# Side-chain replacements in a minibinder against an Arthrobacter DUF2695 domain-containing protein

The target is a DUF2695 domain-containing protein from Arthrobacter.

Target sequence: MDDQQVPDIEGQLRLLSDQLTLPKPGECLLCYTYRMLEFGCNGLIWARHYRDLMAPRATGLEARLAAKGGYCDCEIFANGYEPNADLWDPGGYCAEHQPDPLPPCQQVRRGSTQPCRLWRPRWRPPGGRVYRWW

Starting binder sequence: NKEKEKLIRIIELLMDRLARMGDGNKKEFKKKAKKMLDKLREKLKGPLTEEEMRKILKKLIKIYIMLELLN

The predicted pose of the binder on its target:
């Protein structure tokens, strides 16, 4: 006899949540975190979630992100990294520009927390700050 | 009507989970999530289109995902 149970509402939500929040094979930290921002931002919860699943030895992750101004998941992109404009353009500033969707991650080695080539560090002038206030 | 009942049950589940959630640095999330759930509960008392109910479900799923990750 097959011992299957139909999941209750909480079980259904948990299964869907797991499917929506799982890093893809080879997906880099930044592509993953960027995709997860639609679900919210609360400190580095997505960057830490990625580390716990894909790069558990990266114990210095928070310090490295903070050194680039990334104290929460959205600040990673506001202060630390930007799209590599040679490969894609995620935002236009006029109605005629259609933003490119995030391309497939170009992948990284197992255990890495480095970005793939879709991302590059934002430039910081010597002695200056990275400003994102509008 | 069955779809509204399901959404109400999800709201009740999320409210219960928020109440059991520890404080710590999660206070802002708890405040915003509770406010949104209260707003959605009030919307469910009135008439809703099928599209409006789908939008409510999407918001509930996003709250659930953050709850699970923060726990």
């Amino acid at each position: 006899m097959d011992d299957q149970q139909v999941p209750d509402i909480e079980g259904q939500l948990r299964l869907l949540s797991d499917q929506l929040t799982l890093p893809k094979p080879g997906e880099c930290l930044l592509c993953y975190t960027y995709r997860m921002l639609e679900f919210g931002c609360n400190g580095l919860i997505w960057a830490r979630h990625y580390r716990d699943l894909m790069a558990p030895r990266a114990t210095g992750l928070e310090a490295r992100l903070a050194a680039k101004g990334g104290y929460c998941d959205c600040e990673i992109f506001a202060n630390g990294y930007e799209p590599n404009a040679d490969l894609w353009d995620p935002g236009g500033y006029c109605a005629e520009h259609q933003p490119d969707p995030l391309p497939p991650c170009q992948q990284v080695r197992r255990g890495s927390t480095q970005p793939c080539r879709l991302w590059r560090p934002r430039w910081r002038p010597p002695g200056g700050r990275v400003y994102r206030w509008w | 009507n069955k779809e509204k009942e399901k959404l109400i049950r999800i709201i009740e589940l999320l409210m219960d989970r928020l109440a059991r959630m520890g404080d710590g640095n999660k206070k802002e999330f708890k405040k915003k999530a509770k406010k949104m759930l209260d707003k959605l509960r009030e919307k469910l008392k009135g008439p809703l289109t099928e599209e409006e109910m789908r939008k409510i479900l999407k918001k509930l799923i996003k709250i659930y995902i953050m709850l699970e990750l923060l726990n």

All structures and changes in binding described here are computed predictions, not measurements.

Trial 1. The starting binder, the first parent sequence, receives Phe29→Leu and Tyr64→Gln. Phe29, in helix 2, grazes target Asn42, while Tyr64, in helix 3, lies across target Leu13, Arg14 and Ser17. The pair is a predicted loss for binding and is dropped. Leu29 makes no steady contact and Gln64 retains only target Leu13, so the missing aromatic surface may be responsible.

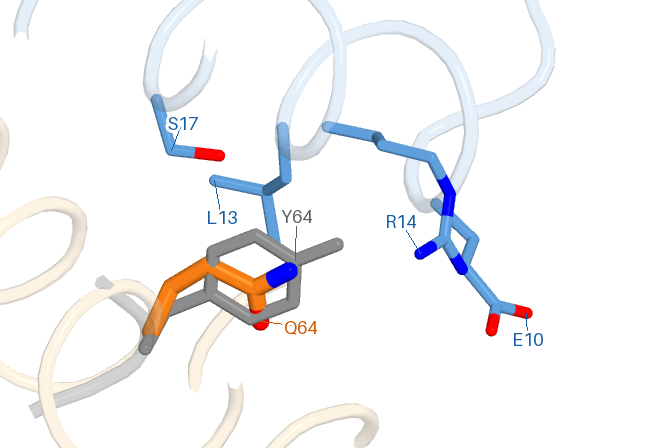
Tyr64→Gln, with the old side chain gray, the new one orange, and target Glu10, Leu13, Arg14 and Ser17 blue. Dashes in these pictures mark polar contacts in a single prediction; the discussion ignores those that don't recur across predictions.

Trial 2. Ile10→Val, Ile61→Val and Leu69→Tyr alter binder residues touching, respectively, target Ile9, Leu16 and a patch of Ile45, Trp46 and His49. They appear to have little effect on predicted binding, and the parent sequence stands. All three keep their partners, and Tyr69 adds a hydrogen bond to target Thr21. Binder Met66 loses target Gly40 and Ile45, perhaps offsetting any benefit.

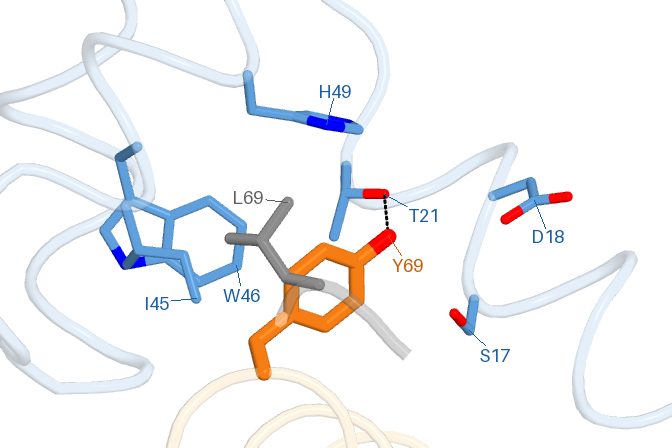
Leu69→Tyr near target Thr21, Ile45, Trp46 and His49.

Trial 3. The replacements are Arg9→Tyr, Ile65→Arg and Glu68→Tyr. Arg9 touches target Ile9, Ile65 nestles among target Ser17, Leu20, Thr21, Phe39 and Trp46, and Glu68 forms a salt bridge with target Arg14. Modeling suggests much looser binding, and the set is discarded. No reliable pose emerges, but forcing arginine's charge into a largely nonpolar pocket is a plausible cause.

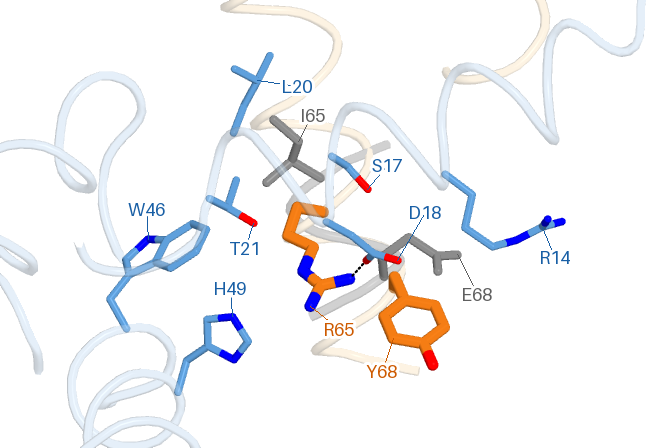
Ile65→Arg and Glu68→Tyr with target Arg14, Ser17, Leu20 and Trp46.

Trial 4. Ile61→Asn and Glu68→Lys change the binder's contact with target Leu16 and its salt bridge to target Arg14. The result is a computed loss for binding, and neither is kept. Lys68 finds new partners in target Ser17 and Asp18, whereas polar Asn61 remains against nonpolar Leu16, making it the likelier liability.

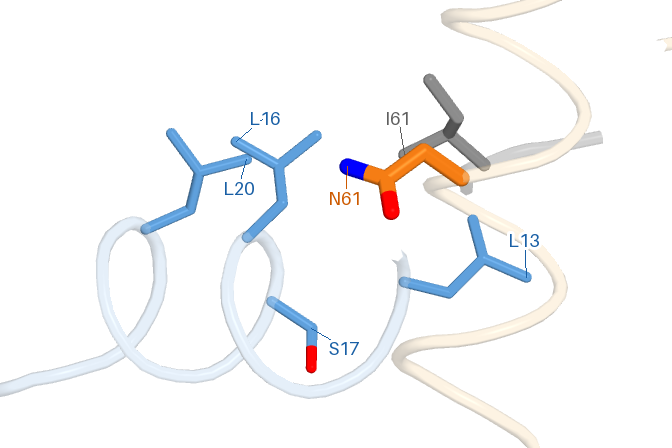
Ile61→Asn beside target Leu13, Leu16 and Leu20.

Trial 5. Leu69→Met is made alone, near the end of helix 3, where leucine meets target Ile45, Trp46 and His49. It appears to improve predicted binding greatly and enters the parent sequence. Met69 touches target Trp46 and His49 without gaining a partner, so the contacts do not explain the gain. Its flexible, sulfur-containing chain may fit the two rings better.

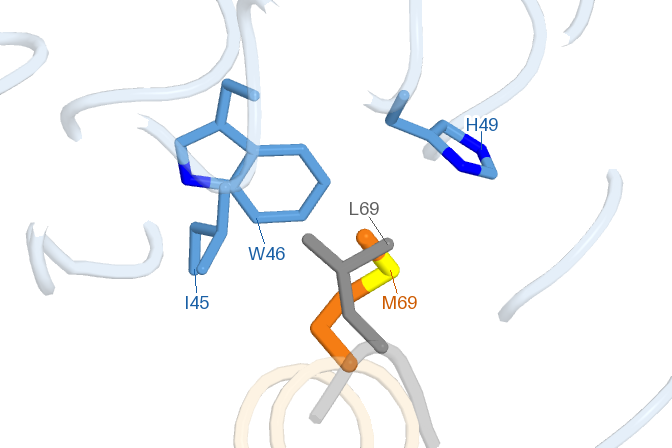
Leu69→Met against target Ile45, Trp46 and His49.

Trial 6. Arg9→Lys changes the residue beside target Ile9, and Leu70→Ile the one against target Asn42 and Ile45. The modeled complex suggests essentially unchanged binding, so neither is adopted. Lys9 has no steady partner and Ile70 keeps only target Asn42, implying that the lost contacts contribute little.

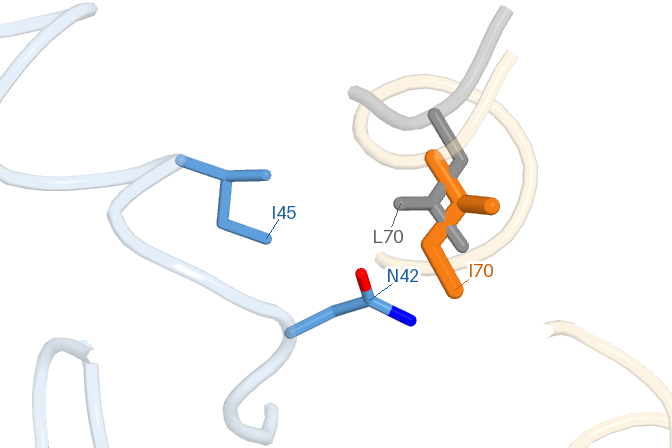
Leu70→Ile next to target Asn42 and Ile45.

Trial 7. Arg17→Gln, Lys62→Ala and Met69→Glu are combined. Arg17 and Lys62 form salt bridges with target Glu10 and Glu38, respectively, and Met69 rests on target Trp46 and His49. The set is a large predicted loss and is dropped. Gln17 hydrogen-bonds to target Glu10, Ala62 touches only target Phe39, and Glu69 leaves target Trp46 while hydrogen-bonding to His49. Both the broken salt bridges and a charge on the aromatic patch could contribute.

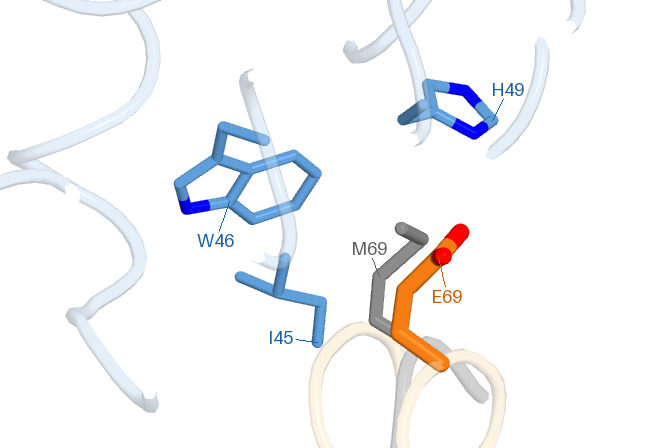
Met69→Glu with target Ile45, Trp46 and His49.

Trial 8. Ile65→Trp, Met66→Phe and Met69→His put rings on helix 3. Ile65 and Met69 flank target Trp46, and Met66 covers target Phe39, Gly40 and Ile45. The replacements appear to impair predicted binding severely and are not retained. The binder cannot be placed reliably, so crowding by the rigid rings is only a conjecture.

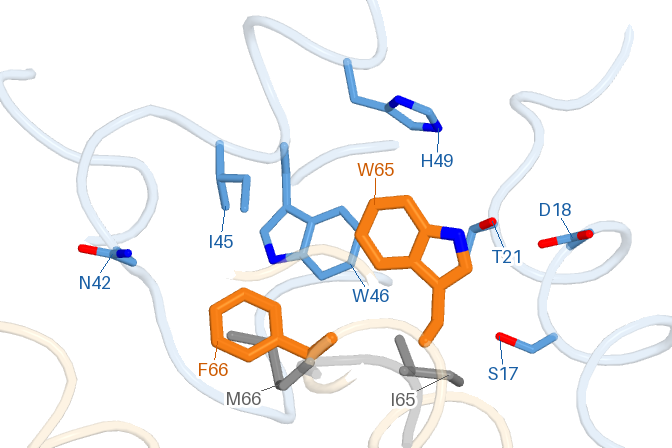
Ile65→Trp and Met66→Phe near target Ser17, Thr21, Ile45 and Trp46.

Trial 9. Tyr64→Lys removes the ring lying on target Leu13, Arg14 and Ser17, and Met69→Gln changes the partner of target Trp46 and His49. The model suggests far looser binding, and the parent sequence stays. The binder shifts, Lys64 hydrogen-bonds to target Ser17, and Gln69 touches only target Ile45. Polar side chains probably substitute poorly for the original packing.

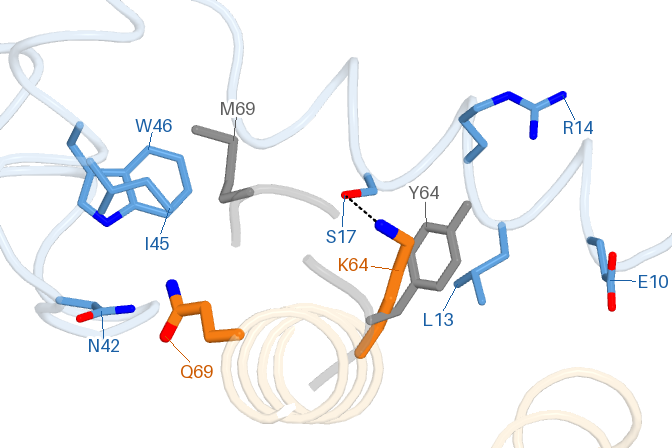
Tyr64→Lys and Met69→Gln with target Leu13, Ser17, Ile45 and Trp46.

Trial 10. The replacements are Arg17→Lys, Lys58→Trp and Ile61→Leu. Arg17 pairs with target Glu10 but sits near the like-charged target Arg14, Lys58 brushes target Glu38, and Ile61 touches target Leu16. Together they are a predicted gain, and all three are carried forward. Trp58 covers target Leu20, Glu38 and Phe39 and hydrogen-bonds to Glu38, Leu61 adds target Leu20, and Lys17 keeps the salt bridge without the close like charge. Broader nonpolar burial and reduced repulsion may both help.

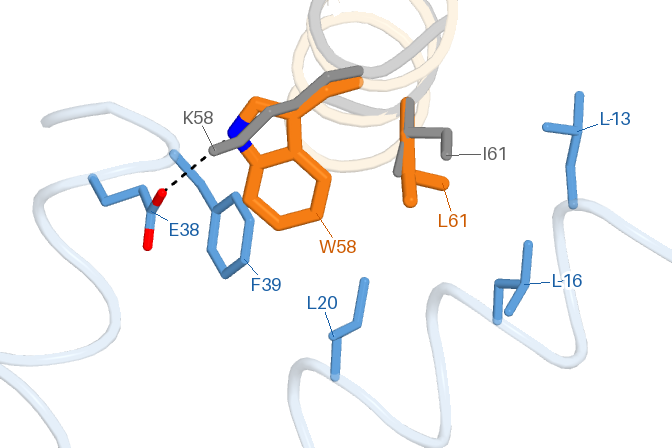
Ile61→Leu and Lys58→Trp among target Leu16, Leu20, Glu38 and Phe39.

Trial 11. In binder helix 1, Arg9→Pro and Leu13→Tyr alter the neighbors of target Ile9 and Glu10. They appear to impair modeled binding and are set aside. Tyr13 additionally reaches target Leu13, but Pro9 makes scant contact, binder Ile10 loses target Ile9, and binder Lys17 loses its salt bridge. Proline, which lacks a backbone hydrogen-bond donor, may distort the helix.

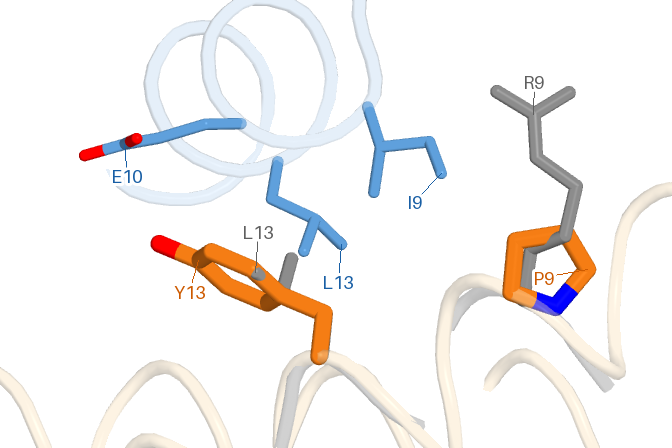
Leu13→Tyr and Arg9→Pro beside target Ile9, Glu10 and Leu13.

Trial 12. Glu68→Arg reverses a binder charge that pairs with target Arg14 and lies near target Glu10. The modeled complex suggests about the same binding, and the parent sequence keeps Glu68. Arg68 forms a salt bridge with target Asp18 and a hydrogen bond to Ser17, but lies against the target's positive Arg14. One mix of attraction and repulsion seems to replace another.

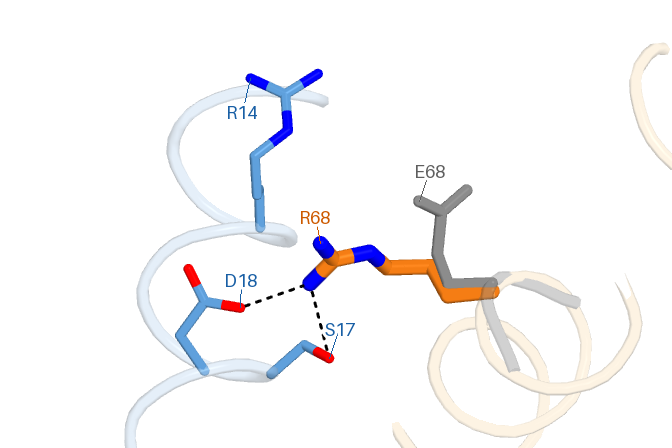
Glu68→Arg with target Arg14, Ser17 and Asp18.

Trial 13. Tyr64→Phe, Ile65→Asn and Met69→Glu alter a binder face running from target Leu13 through the Phe39 and Trp46 pocket to His49. The combination is a large computed loss and is discarded. There is no dependable pose to interpret, although polar groups at positions 65 and 69 seem costlier than a missing hydroxyl at 64.

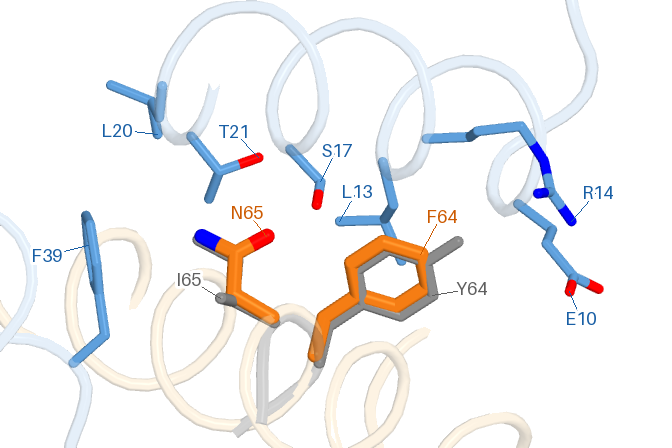
Ile65→Asn and Tyr64→Phe, overlaid on the parent's pose, near target Leu13, Ser17, Thr21 and Phe39.

Trial 14. Lys62→Arg changes the residue against target Glu38 and Phe39, and Met66→Gly removes the side chain over target Phe39, Gly40 and Ile45. The pair appears to impair predicted binding sharply and is dropped. Arg62 still engages both partners, but Gly66 scarcely reaches target Phe39, and binder Trp58 loses its hydrogen bond. Lost packing and glycine's weak helix preference are likely causes.

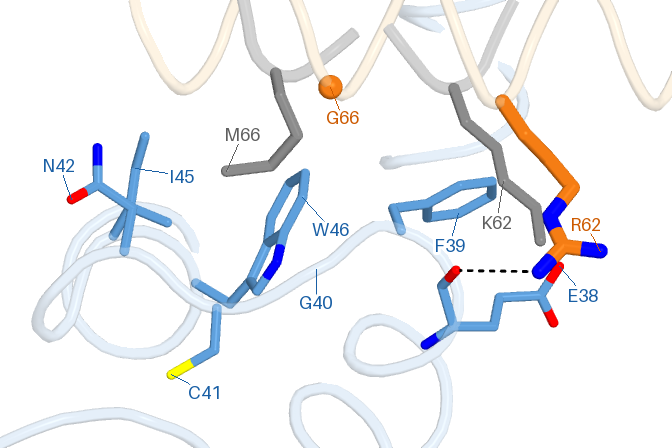
Met66→Gly and Lys62→Arg with target Glu38, Phe39, Gly40 and Ile45.

Trial 15. Leu57→Tyr, at a helix 3 position without steady target contact, accompanies Glu68→Arg, which removes the salt bridge to target Arg14. The model suggests tighter binding, and both join the parent sequence. Tyr57 lies on target Leu13 and Leu16, while Arg68 again engages target Arg14, Ser17 and Asp18. Because Glu68→Arg alone changes little in the same parent sequence, the tyrosine probably supplies the gain, possibly in concert with the arginine.

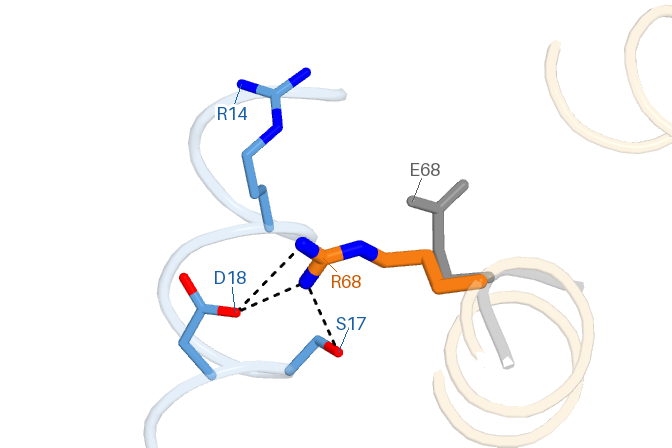
Glu68→Arg beside target Arg14, Ser17 and Asp18.

Trial 16. The binder receives Leu13→Phe, Met66→Leu and Leu70→Phe. The original leucines touch target Glu10 and Asn42, and Met66 spans target Phe39, Gly40, Ile45 and Trp46. This is a predicted loss, and none is kept. Phe13 adds target Ile9 and Leu13, and Phe70 stays on target Asn42. The shorter Leu66 misses target Ile45 and Trp46, which may explain the decline.

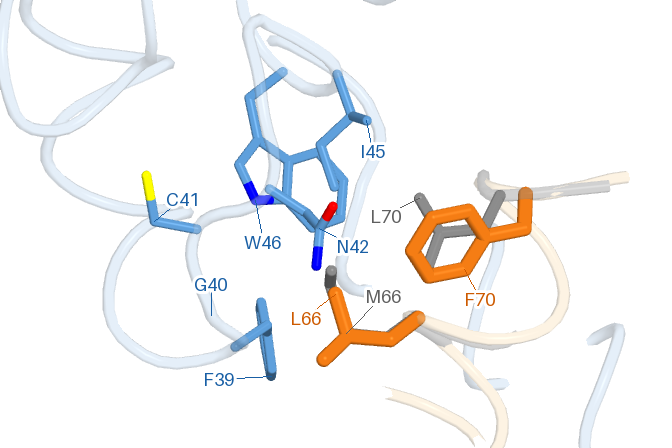
Met66→Leu and Leu70→Phe near target Phe39, Asn42, Ile45 and Trp46.

Trial 17. Ile65→Val trims the binder side chain seated among target Ser17, Thr21, Phe39 and Trp46. It appears to leave predicted binding about the same, and isoleucine stays. Val65 gives up only target Thr21, suggesting that a slightly smaller branched hydrophobe still suits the pocket.

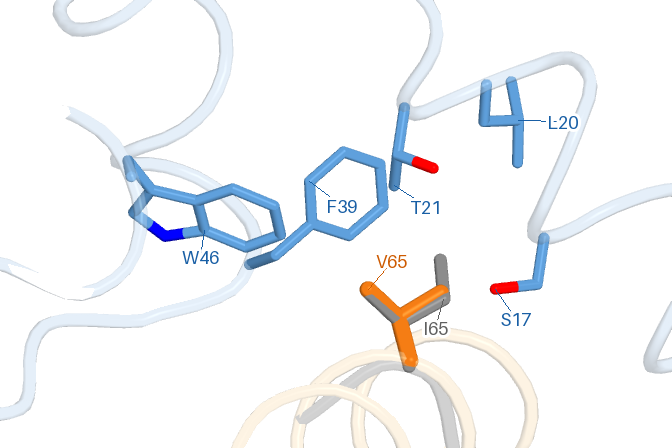
Ile65→Val among target Ser17, Thr21, Phe39 and Trp46.

Trial 18. The replacements are Asn25→Ile, Leu61→Pro and Leu70→Phe. Loop residue Asn25 skims target Asn42, which Leu70 also touches, and Leu61 meets target Leu16 and Leu20. The modeled complex suggests much looser binding, and the set is discarded. Ile25 has no steady contact, Phe70 keeps its partner, and Pro61 trades target Leu20 for Leu13. Binder Tyr57 loses both its partners and Trp58 leaves target Phe39, consistent with proline disturbing helix 3.

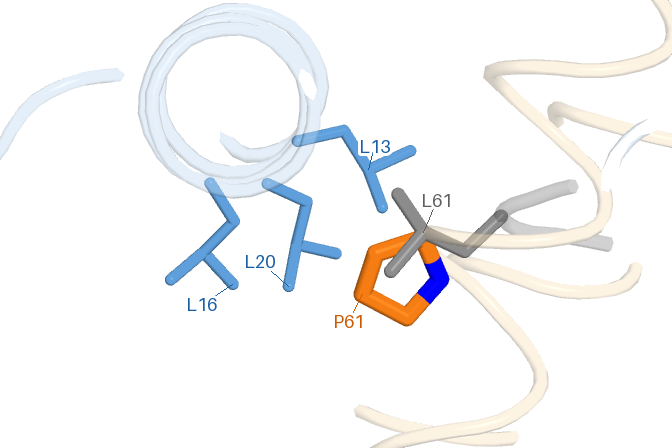
Leu61→Pro with target Leu13, Leu16 and Leu20.

The best design comes from trial 15 and is predicted to bind far better than the starting binder. It carries Arg17→Lys, Leu57→Tyr, Lys58→Trp, Ile61→Leu, Glu68→Arg and Leu69→Met.

Final sequence: NKEKEKLIRIIELLMDKLARMGDGNKKEFKKKAKKMLDKLREKLKGPLTEEEMRKIYWKLLKIYIMLRMLN

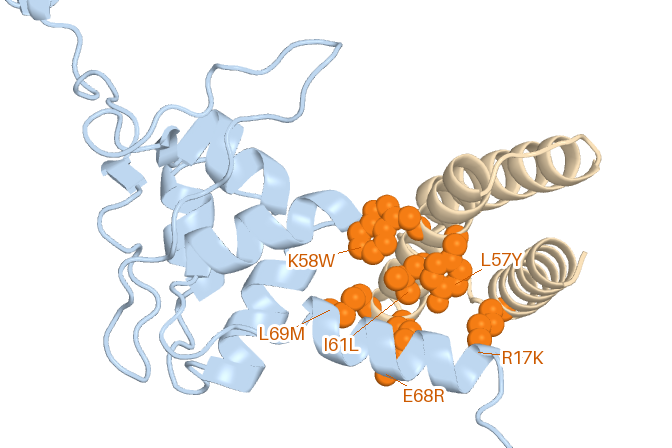
The final complex, with the target pale blue, the binder pale orange and side chains that differ from the start as orange spheres.

The predictions favor a binder whose helix 3 presents a broad, mostly nonpolar face. Aromatic residues at binder positions 57, 58 and 64, with leucine at 61, cover target Leu13, Leu16, Leu20 and Phe39. Position 65 suits isoleucine or valine, and methionines at 66 and 69 reach the target surface around Trp46. Met69 is the only improvement shown by a single replacement, and most other preferences are inferred from combinations.

At the edges, binder Lys17 and Lys62 complement target Glu10 and Glu38, while position 68 accepts glutamate or arginine, pairing with target Arg14 or Asp18, respectively. The predictions disfavor combinations that put strongly polar or charged residues at binder positions 61, 64, 65 or 69, bulky rings at 65 and 66, a shorter side chain at 66, or proline in either contacting helix.